# Redesigning a minibinder for MreD

Our target is the rod shape-determining protein MreD from a Gemmatimonadota bacterium.

Target sequence: MIGRAKEILAYSAVLFIFLYVWQFMQLSTFMGSGRDWIPNPTLSLMATSLVTGLFFDRLMDYTGLSAVKTAMTIGVVRILFYDVFGIMGGTQSASGAIVDIIFTLSLSYTAGKTYERVSRQI

Starting binder: DPLFDSFIKKTSFAISFVKKFAKGLKEATGDEEELEKIEKAEEILILIVLYVYGTQYLFELFNQ

Backbone model:
């Protein structure tokens, strides 16, 4: 929606920043399962962040929840399927899961809160 | 395509889990109001699963 472009862009910007930082941390400290030296992924991450932000806005409308509540719910679901089931399936270590949980909760709260702050103006 | 197959496999597993969990909750409740809430929550959770795995799929797709 045109009236929510500012909110969507703010959410997407937070998402971009957190995921960009995550890639650096994954290269230096984490047990990543993907390829190590990804070519400049900046354009790919920008596009992904924007599409994800648009989907988030539609999802928030569908849930009827505040932006923070919707974002935190998404974060909890991600933790369940990526970390909990990842440990059970052998694709995630216990230390990796703890870091991912902290990252996910921080990202979810920041993105949702930023959406809410921008939204209070219109 | 191994990227798409991975996305489908993970998403299918997660959706299956949500459906099983929701079925258990619906069978445990005797209140029709709670049934409607559980069904709505199931739909929302399935959409959230698509968000979670879809974001990863899009990133990998664009980063080829």
């Amino acid at each position: 929606m045109i009236g929510r472009a500012k909110e969507i862009l703010a959410y997407s910007a937070v998402l971009f920043i957190f995921l960009y930082v995550w890639q650096f941390m994954q290269l230096s400290t984490f047990m990543g399962s993907g390829r190590d030296w990804i070519p400049n992924p900046t354009l790919s991450l920008m596009a992904t962040s924007l599409v994800t932000g648009l989907f988030f806005d539609r999802l928030m409308d569908y849930t009827g929840l505040s932006a923070v509540k919707t974002a935190m719910t998404i974060g909890v679901v991600r933790i369940l399927f990526y970390d909990v089931f990842g440990i059970m399936g052998g694709t995630q270590s216990a230390s990796g899961a703890i870091v991912d949980i902290i990252f996910t909760l921080s990202l979810s709260y920041t993105a949702g809160k930023t959406y809410e702050r921008v939204s209070r103006q219109i | 395509d191994p990227l798409f197959d991975s996305f489908i496999k993970k998403t299918s597993f997660a959706i299956s889990f949500v459906k099983k969990f929701a079925k258990g909750l619906k069978e445990a409740t005797g209140d029709e109001e709670e049934l409607e809430k559980i069904e709505k929550a199931e739909e929302i959770l399935i959409l959230i699963v698509l968000y979670v795995y879809g974001t990863q799929y899009l990133f990998e797709l664009f980063n080829q």

Every structure and binding change here is a computer model's prediction, with nothing measured.

## L47->P, Y53->F and F59->Y

We begin in the binder's second helix. L47 touches target L59 and Y62, while Y53 meets target F81 and Y82. F59 lies against target P41, L45 and T48.

This variant is predicted to improve binding and becomes the incumbent, the design we build on. The pose shifts: P47 keeps target Y62, F53 keeps both aromatic partners, and Y59 reaches target L19 and hydrogen-bonds to Q23. That bond may help, though we cannot separate the swaps.

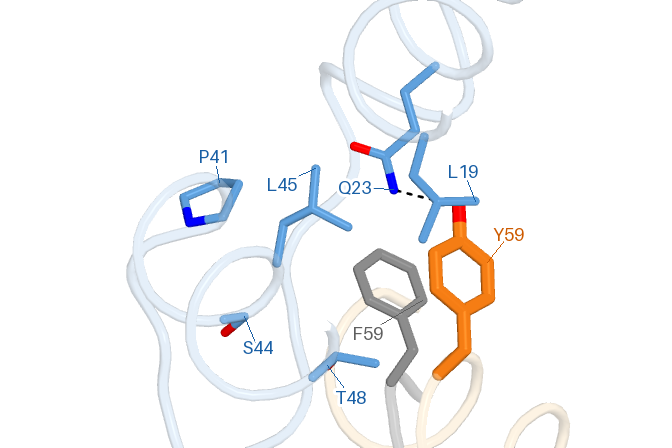
F59->Y near target L19, Q23, L45 and T48, with the old side chain gray, the new one orange and the target blue. Only one of the repeated predictions is pictured each time, with dashes for its possible hydrogen bonds; the text counts only contacts that most of the models share.

## Y59->W and F62->Y

Binder Y59 holds that bond to target Q23, while F62 touches target W37 and makes a backbone hydrogen bond with S44.

The result is a predicted loss. W59 still touches target Q23 without bonding to it, and binder N63 loses its hydrogen bond to target T48. The bulkier rings may disturb these polar contacts.

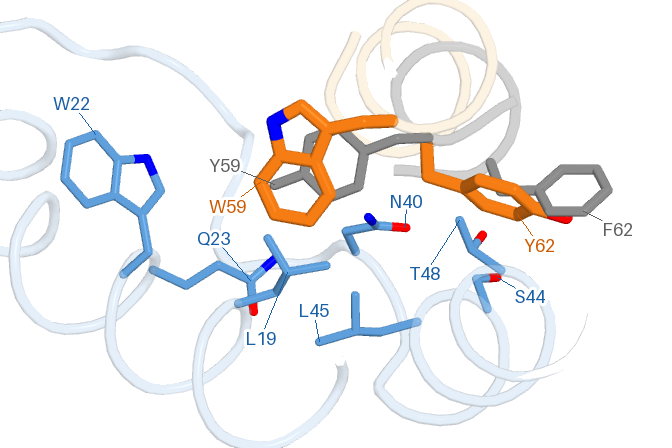
Y59->W and F62->Y near target L19, Q23, S44 and L45.

## A14->I and V52->I

A14, in the binder's first helix, touches target F81. V52 sits against target I74, V77 and R78.

The pair is predicted to impair binding severely, and the model cannot place the binder reliably. Both swaps add bulk, so crowding is a plausible cause.

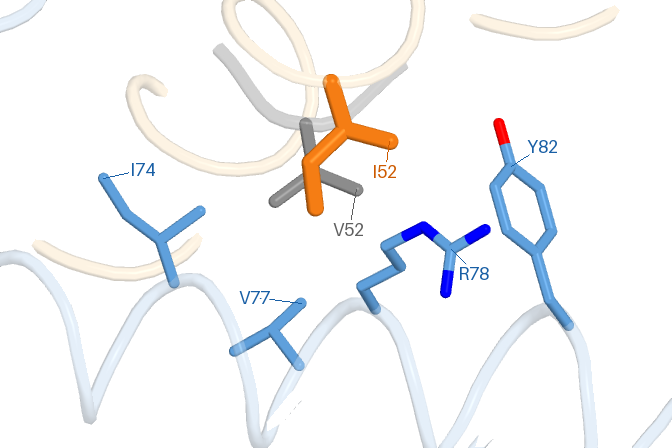
V52->I beside target I74, V77, R78 and Y82.

## A41->V, P47->L and F53->Q

Binder A41 has no consistent partner, P47 touches target Y62, and F53 meets target F81 and Y82.

We get a large predicted loss, with no dependable structure to inspect. Glutamine may be a poor substitute for a ring between aromatic neighbors, although the other swaps could contribute.

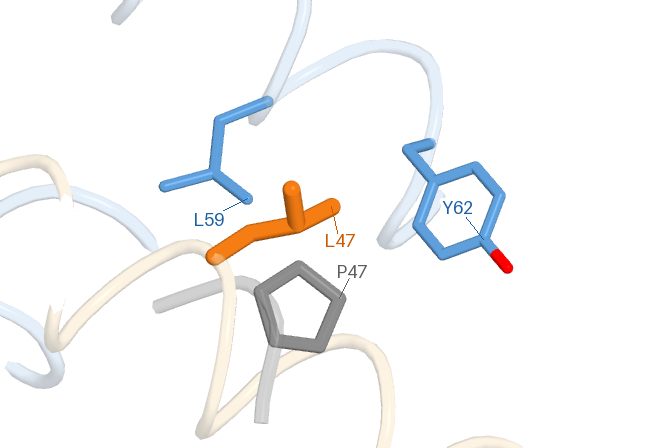
P47->L beside target L59 and Y62.

## A14->G and F62->L

We return to binder A14, against target F81, and binder F62, against target W37.

This variant is predicted to bind more tightly and takes over as incumbent. G14 only grazes target F81, while L62 keeps target W37 and the backbone bond with S44, and adds T48. Leucine may fit this surface more easily than a ring, though glycine's share is unknown.

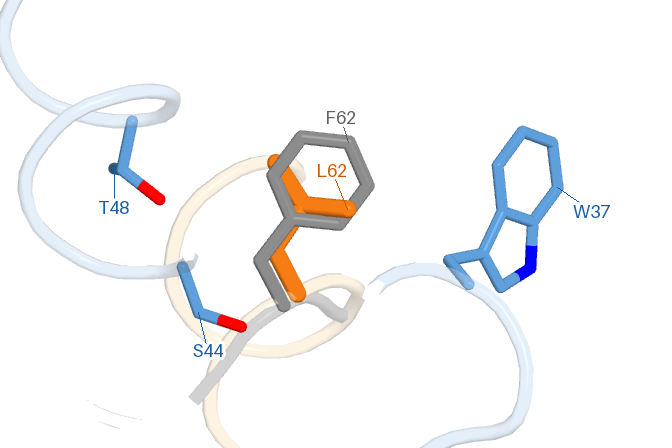
F62->L among target W37, S44 and T48.

## L45->R and L58->D

Binder L45 brushes target T73 and V77, and L58 rests on target T48 and V51.

These swaps are predicted to be strongly deleterious, leaving the binder's placement uncertain. Both put charges beside uncharged surfaces, where shedding water would probably be costly.

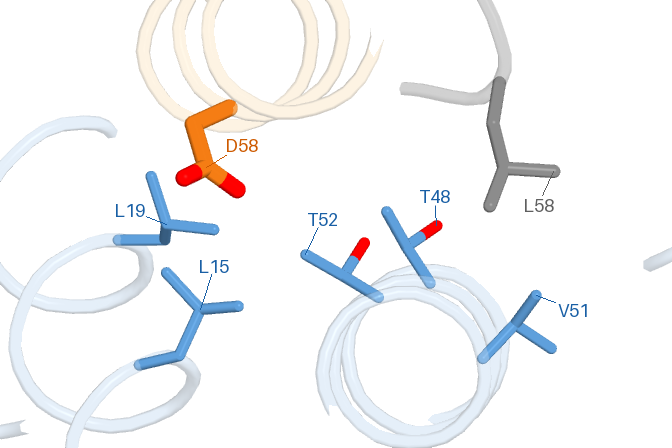
L58->D, overlaid on the earlier design's pose, near target T48, V51 and T52.

## D1->S, I48->T and G54->F

Neither binder D1 nor G54 contacts the target steadily. I48 touches target L59, T73, I74 and V77.

A predicted gain makes this our incumbent. Binder T48 keeps those partners except L59, and F54 now meets target F55, although binder L58 loses contacts. The new aromatic pairing may help, as may a smaller side chain at 48.

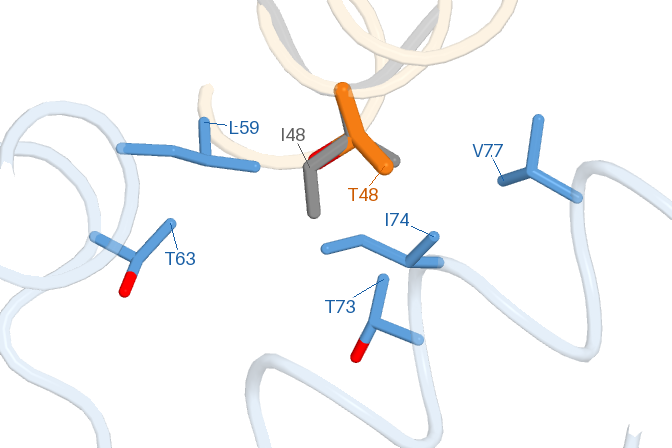
I48->T among target L59, T73, I74 and V77.

## F17->Q, I44->L and T55->I

Binder F17 touches target F85, I44 meets target T63 and L65, and T55 rests on target T52.

Binding is predicted to be much weaker. Q17 still touches target F85 and I55 adds target F55, but L44 loses target L65, and binder N63 lets go of target L45. Those losses, or giving up an aromatic pair, may outweigh the added contact.

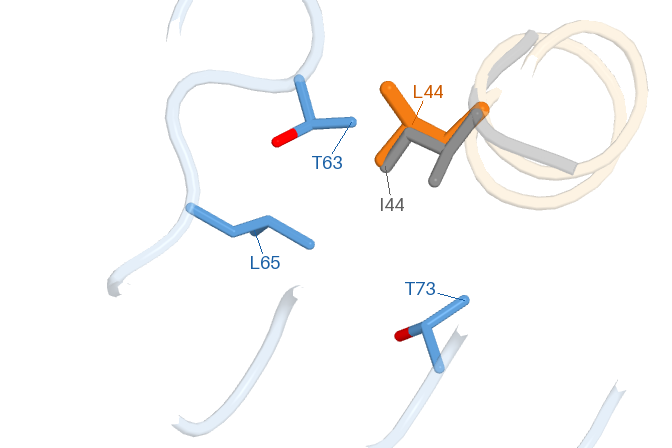
I44->L near target T63, L65 and T73.

## T48->I, F54->I and L62->F

Binder T48 lies against target T73, I74 and V77. F54 meets target F55, and L62 touches target W37 and T48.

The combination is predicted to impair binding. I48 adds target L59 and T63, and I54 keeps target F55, but F62 loses target T48, and binder I44 and V52 each lose a partner. Extra bulk at 48 may unsettle its neighbors.

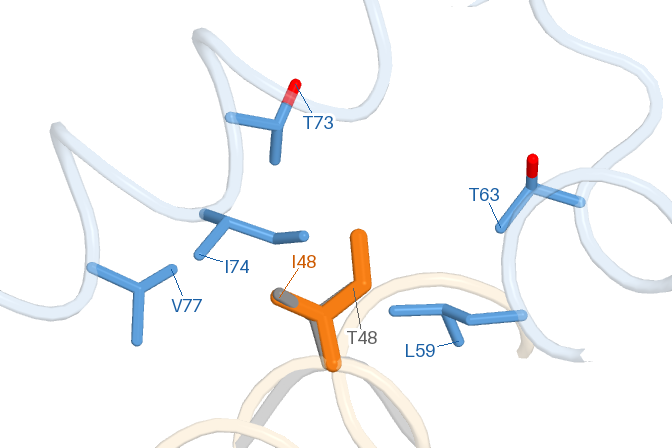
T48->I among target L59, T63, T73, I74 and V77.

## P47->S, Q56->L and Y59->F

Binder P47 touches target Y62, while Q56 and Y59 hydrogen-bond to target R78 and Q23, respectively.

The predicted loss is large, and no trustworthy arrangement emerges. Leucine and phenylalanine side chains cannot make those bonds, which offers a likely explanation.

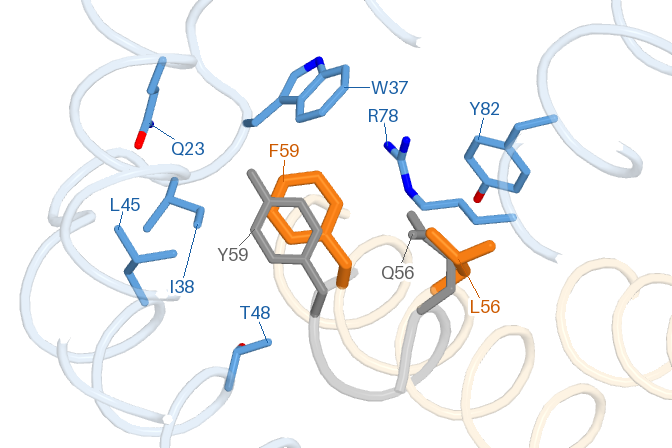
Y59->F and Q56->L near target Q23, L45, T48 and R78.

## P47->L, F53->Y, F54->I and L62->F

Each of these binder residues touches a target ring: P47 meets Y62, F53 meets F81 and Y82, F54 meets F55, and L62 meets W37.

This variant is predicted to bind far more weakly. Its placement is too uncertain for contacts to explain why, though every swap removes a residue introduced with an earlier predicted gain.

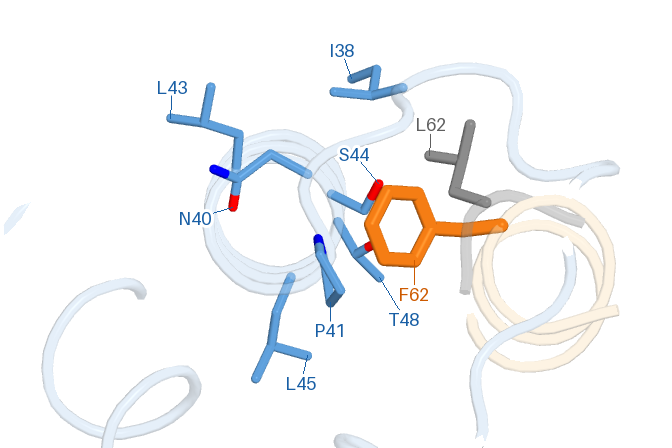
L62->F, overlaid on the earlier design's pose, near target P41, S44 and T48.

## F17->Y, I44->P, T48->V and Q64->I

Binder F17 touches target F85, I44 meets target T63 and L65, and T48 meets target T73, I74 and V77. The binder's terminal Q64 makes a backbone hydrogen bond with target D36.

Together, the swaps are predicted to be highly deleterious, with no reliable complex. Proline at 44 may distort a helix that already carries one at 47.

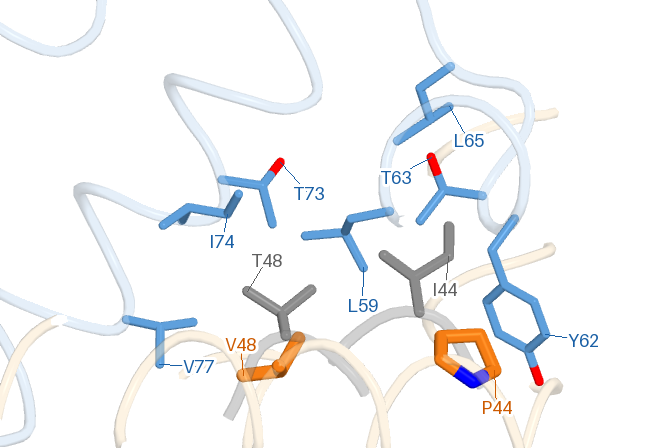
T48->V and I44->P near target T63, L65, T73, I74 and V77.

## L45->I, L61->P and N63->Q

Binder L45 skims target T73 and V77, and L61 touches target W37. N63 hydrogen-bonds to target T48 and the backbone of target L45.

A large predicted loss follows, and the binder's position is unresolved. Proline could disrupt the helix end, and the longer glutamine might miss asparagine's bonds.

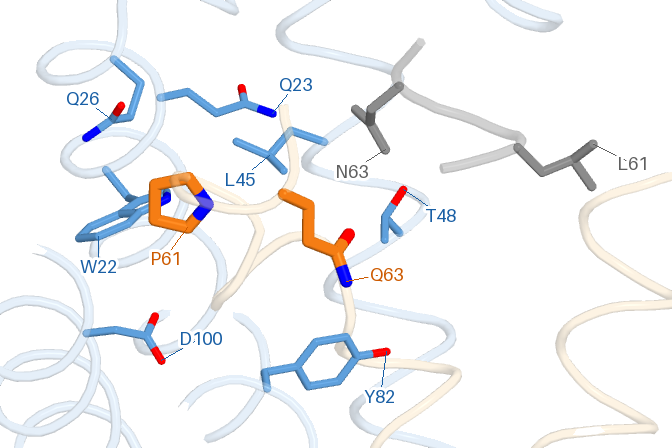
N63->Q and L61->P, overlaid on the earlier design's pose, near target Q23, L45 and T48.

## S12->E, G24->A, K40->R and Y51->H

Binder S12, G24 and K40 have no steady target partners. Y51 sits among target F55, F56, L59 and I74 and hydrogen-bonds to the backbone of target T52.

This set is predicted to be beneficial and becomes the incumbent. H51 keeps the packing without that bond, while R40 bonds to the backbone of target T63. Arginine's reach may help, and alanine may steady the first helix, but neither is tested alone.

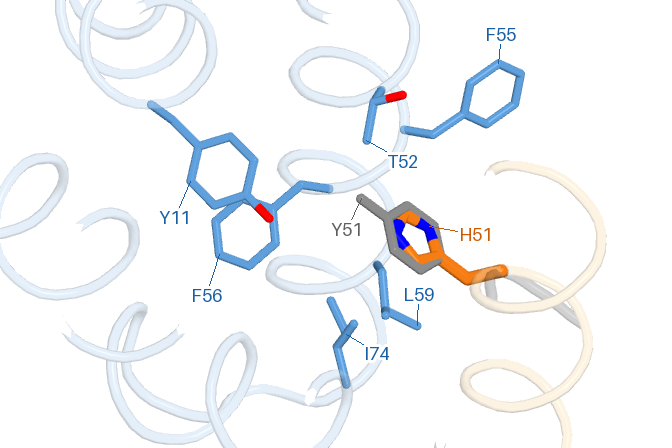
Y51->H among target T52, F55, F56, L59 and I74.

## T48->I and V49->W

Binder T48 now touches target L59, T73, I74 and V77, while V49 only grazes target V77 and F81.

The pair is predicted to impair binding sharply. Yet I48 adds target T63, and W49 lies against target V77, L80 and F81. Meanwhile, binder I44 loses target L65 and P47 loses target L59. Crowding is possible, but the contacts do not explain so large a drop.

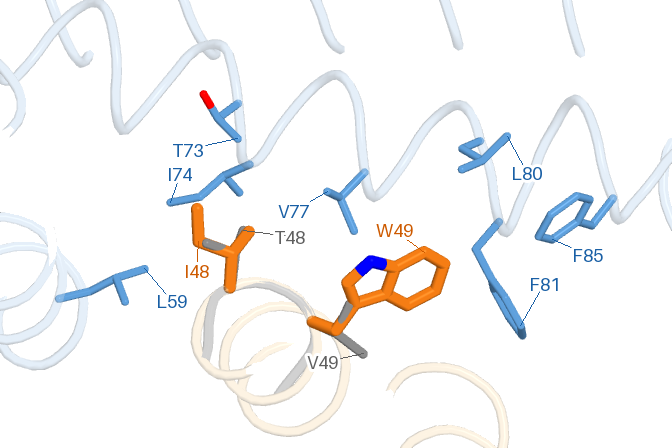
T48->I and V49->W near target L59, V77, L80 and F81.

## K10->H, L45->I, V52->A and L58->F

Binder K10 lightly touches target Y82, as L45 does target T73 and V77. V52 meets target I74, V77 and R78, and L58 meets target V51.

We see a large predicted loss and no well-defined complex. Alanine may leave a gap at 52, though any of the swaps could be responsible.

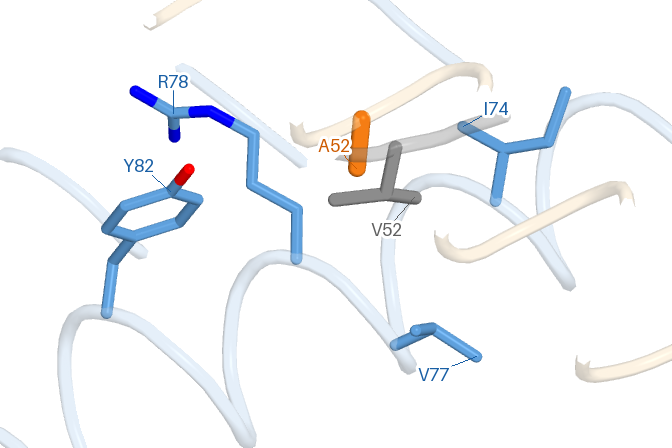
V52->A beside target I74, V77, R78 and Y82.

## What MreD wants from a binder

The best design is the incumbent formed by S12->E, G24->A, K40->R and Y51->H. It also carries D1->S, A14->G, L47->P, I48->T, Y53->F, G54->F, F59->Y and F62->L. Its interface is modelled with confidence, and it is predicted to bind far more tightly than the start.

Final sequence: SPLFDSFIKKTEFGISFVKKFAKALKEATGDEEELEKIERAEEILIPTVLHVFFTQYLYELLNQ

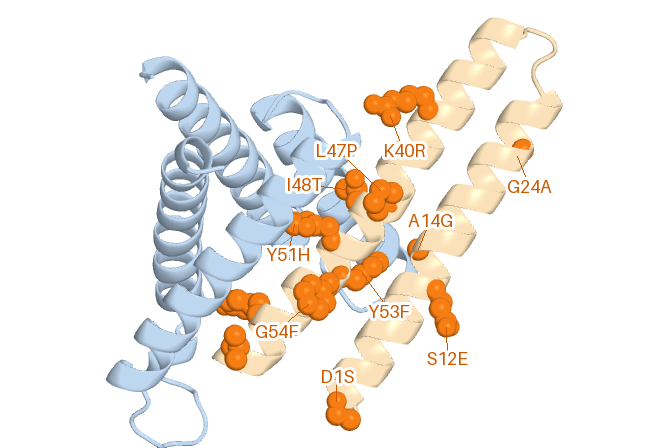
The final complex, with the target pale blue, the binder pale orange and side chains that differ from the start as orange spheres.

Because the swaps come in groups, preferences at single positions remain inferences. The predictions favor a largely hydrophobic face on the binder's second helix, supported by the first. Rings meet rings: binder F13, F17 and F53 cover the patch formed by target F81, Y82 and F85, while H51 and F54 meet target F55. Elsewhere on that face, they favor the more compact I44, P47, T48, V52, L58 and L62.

They also favor well-placed hydrogen bonds: binder R40 to the target T63 backbone, Q56 to target R78, Y59 to target Q23, and N63 to target T48 and the L45 backbone.

The predicted losses argue against larger or more hydrophobic residues at binder position 48, resizing 52, rings at 62, charges at 45 and 58, prolines at 44 and 61, and giving up the polar bonds. On this target, the predictions favor a close fit over added bulk.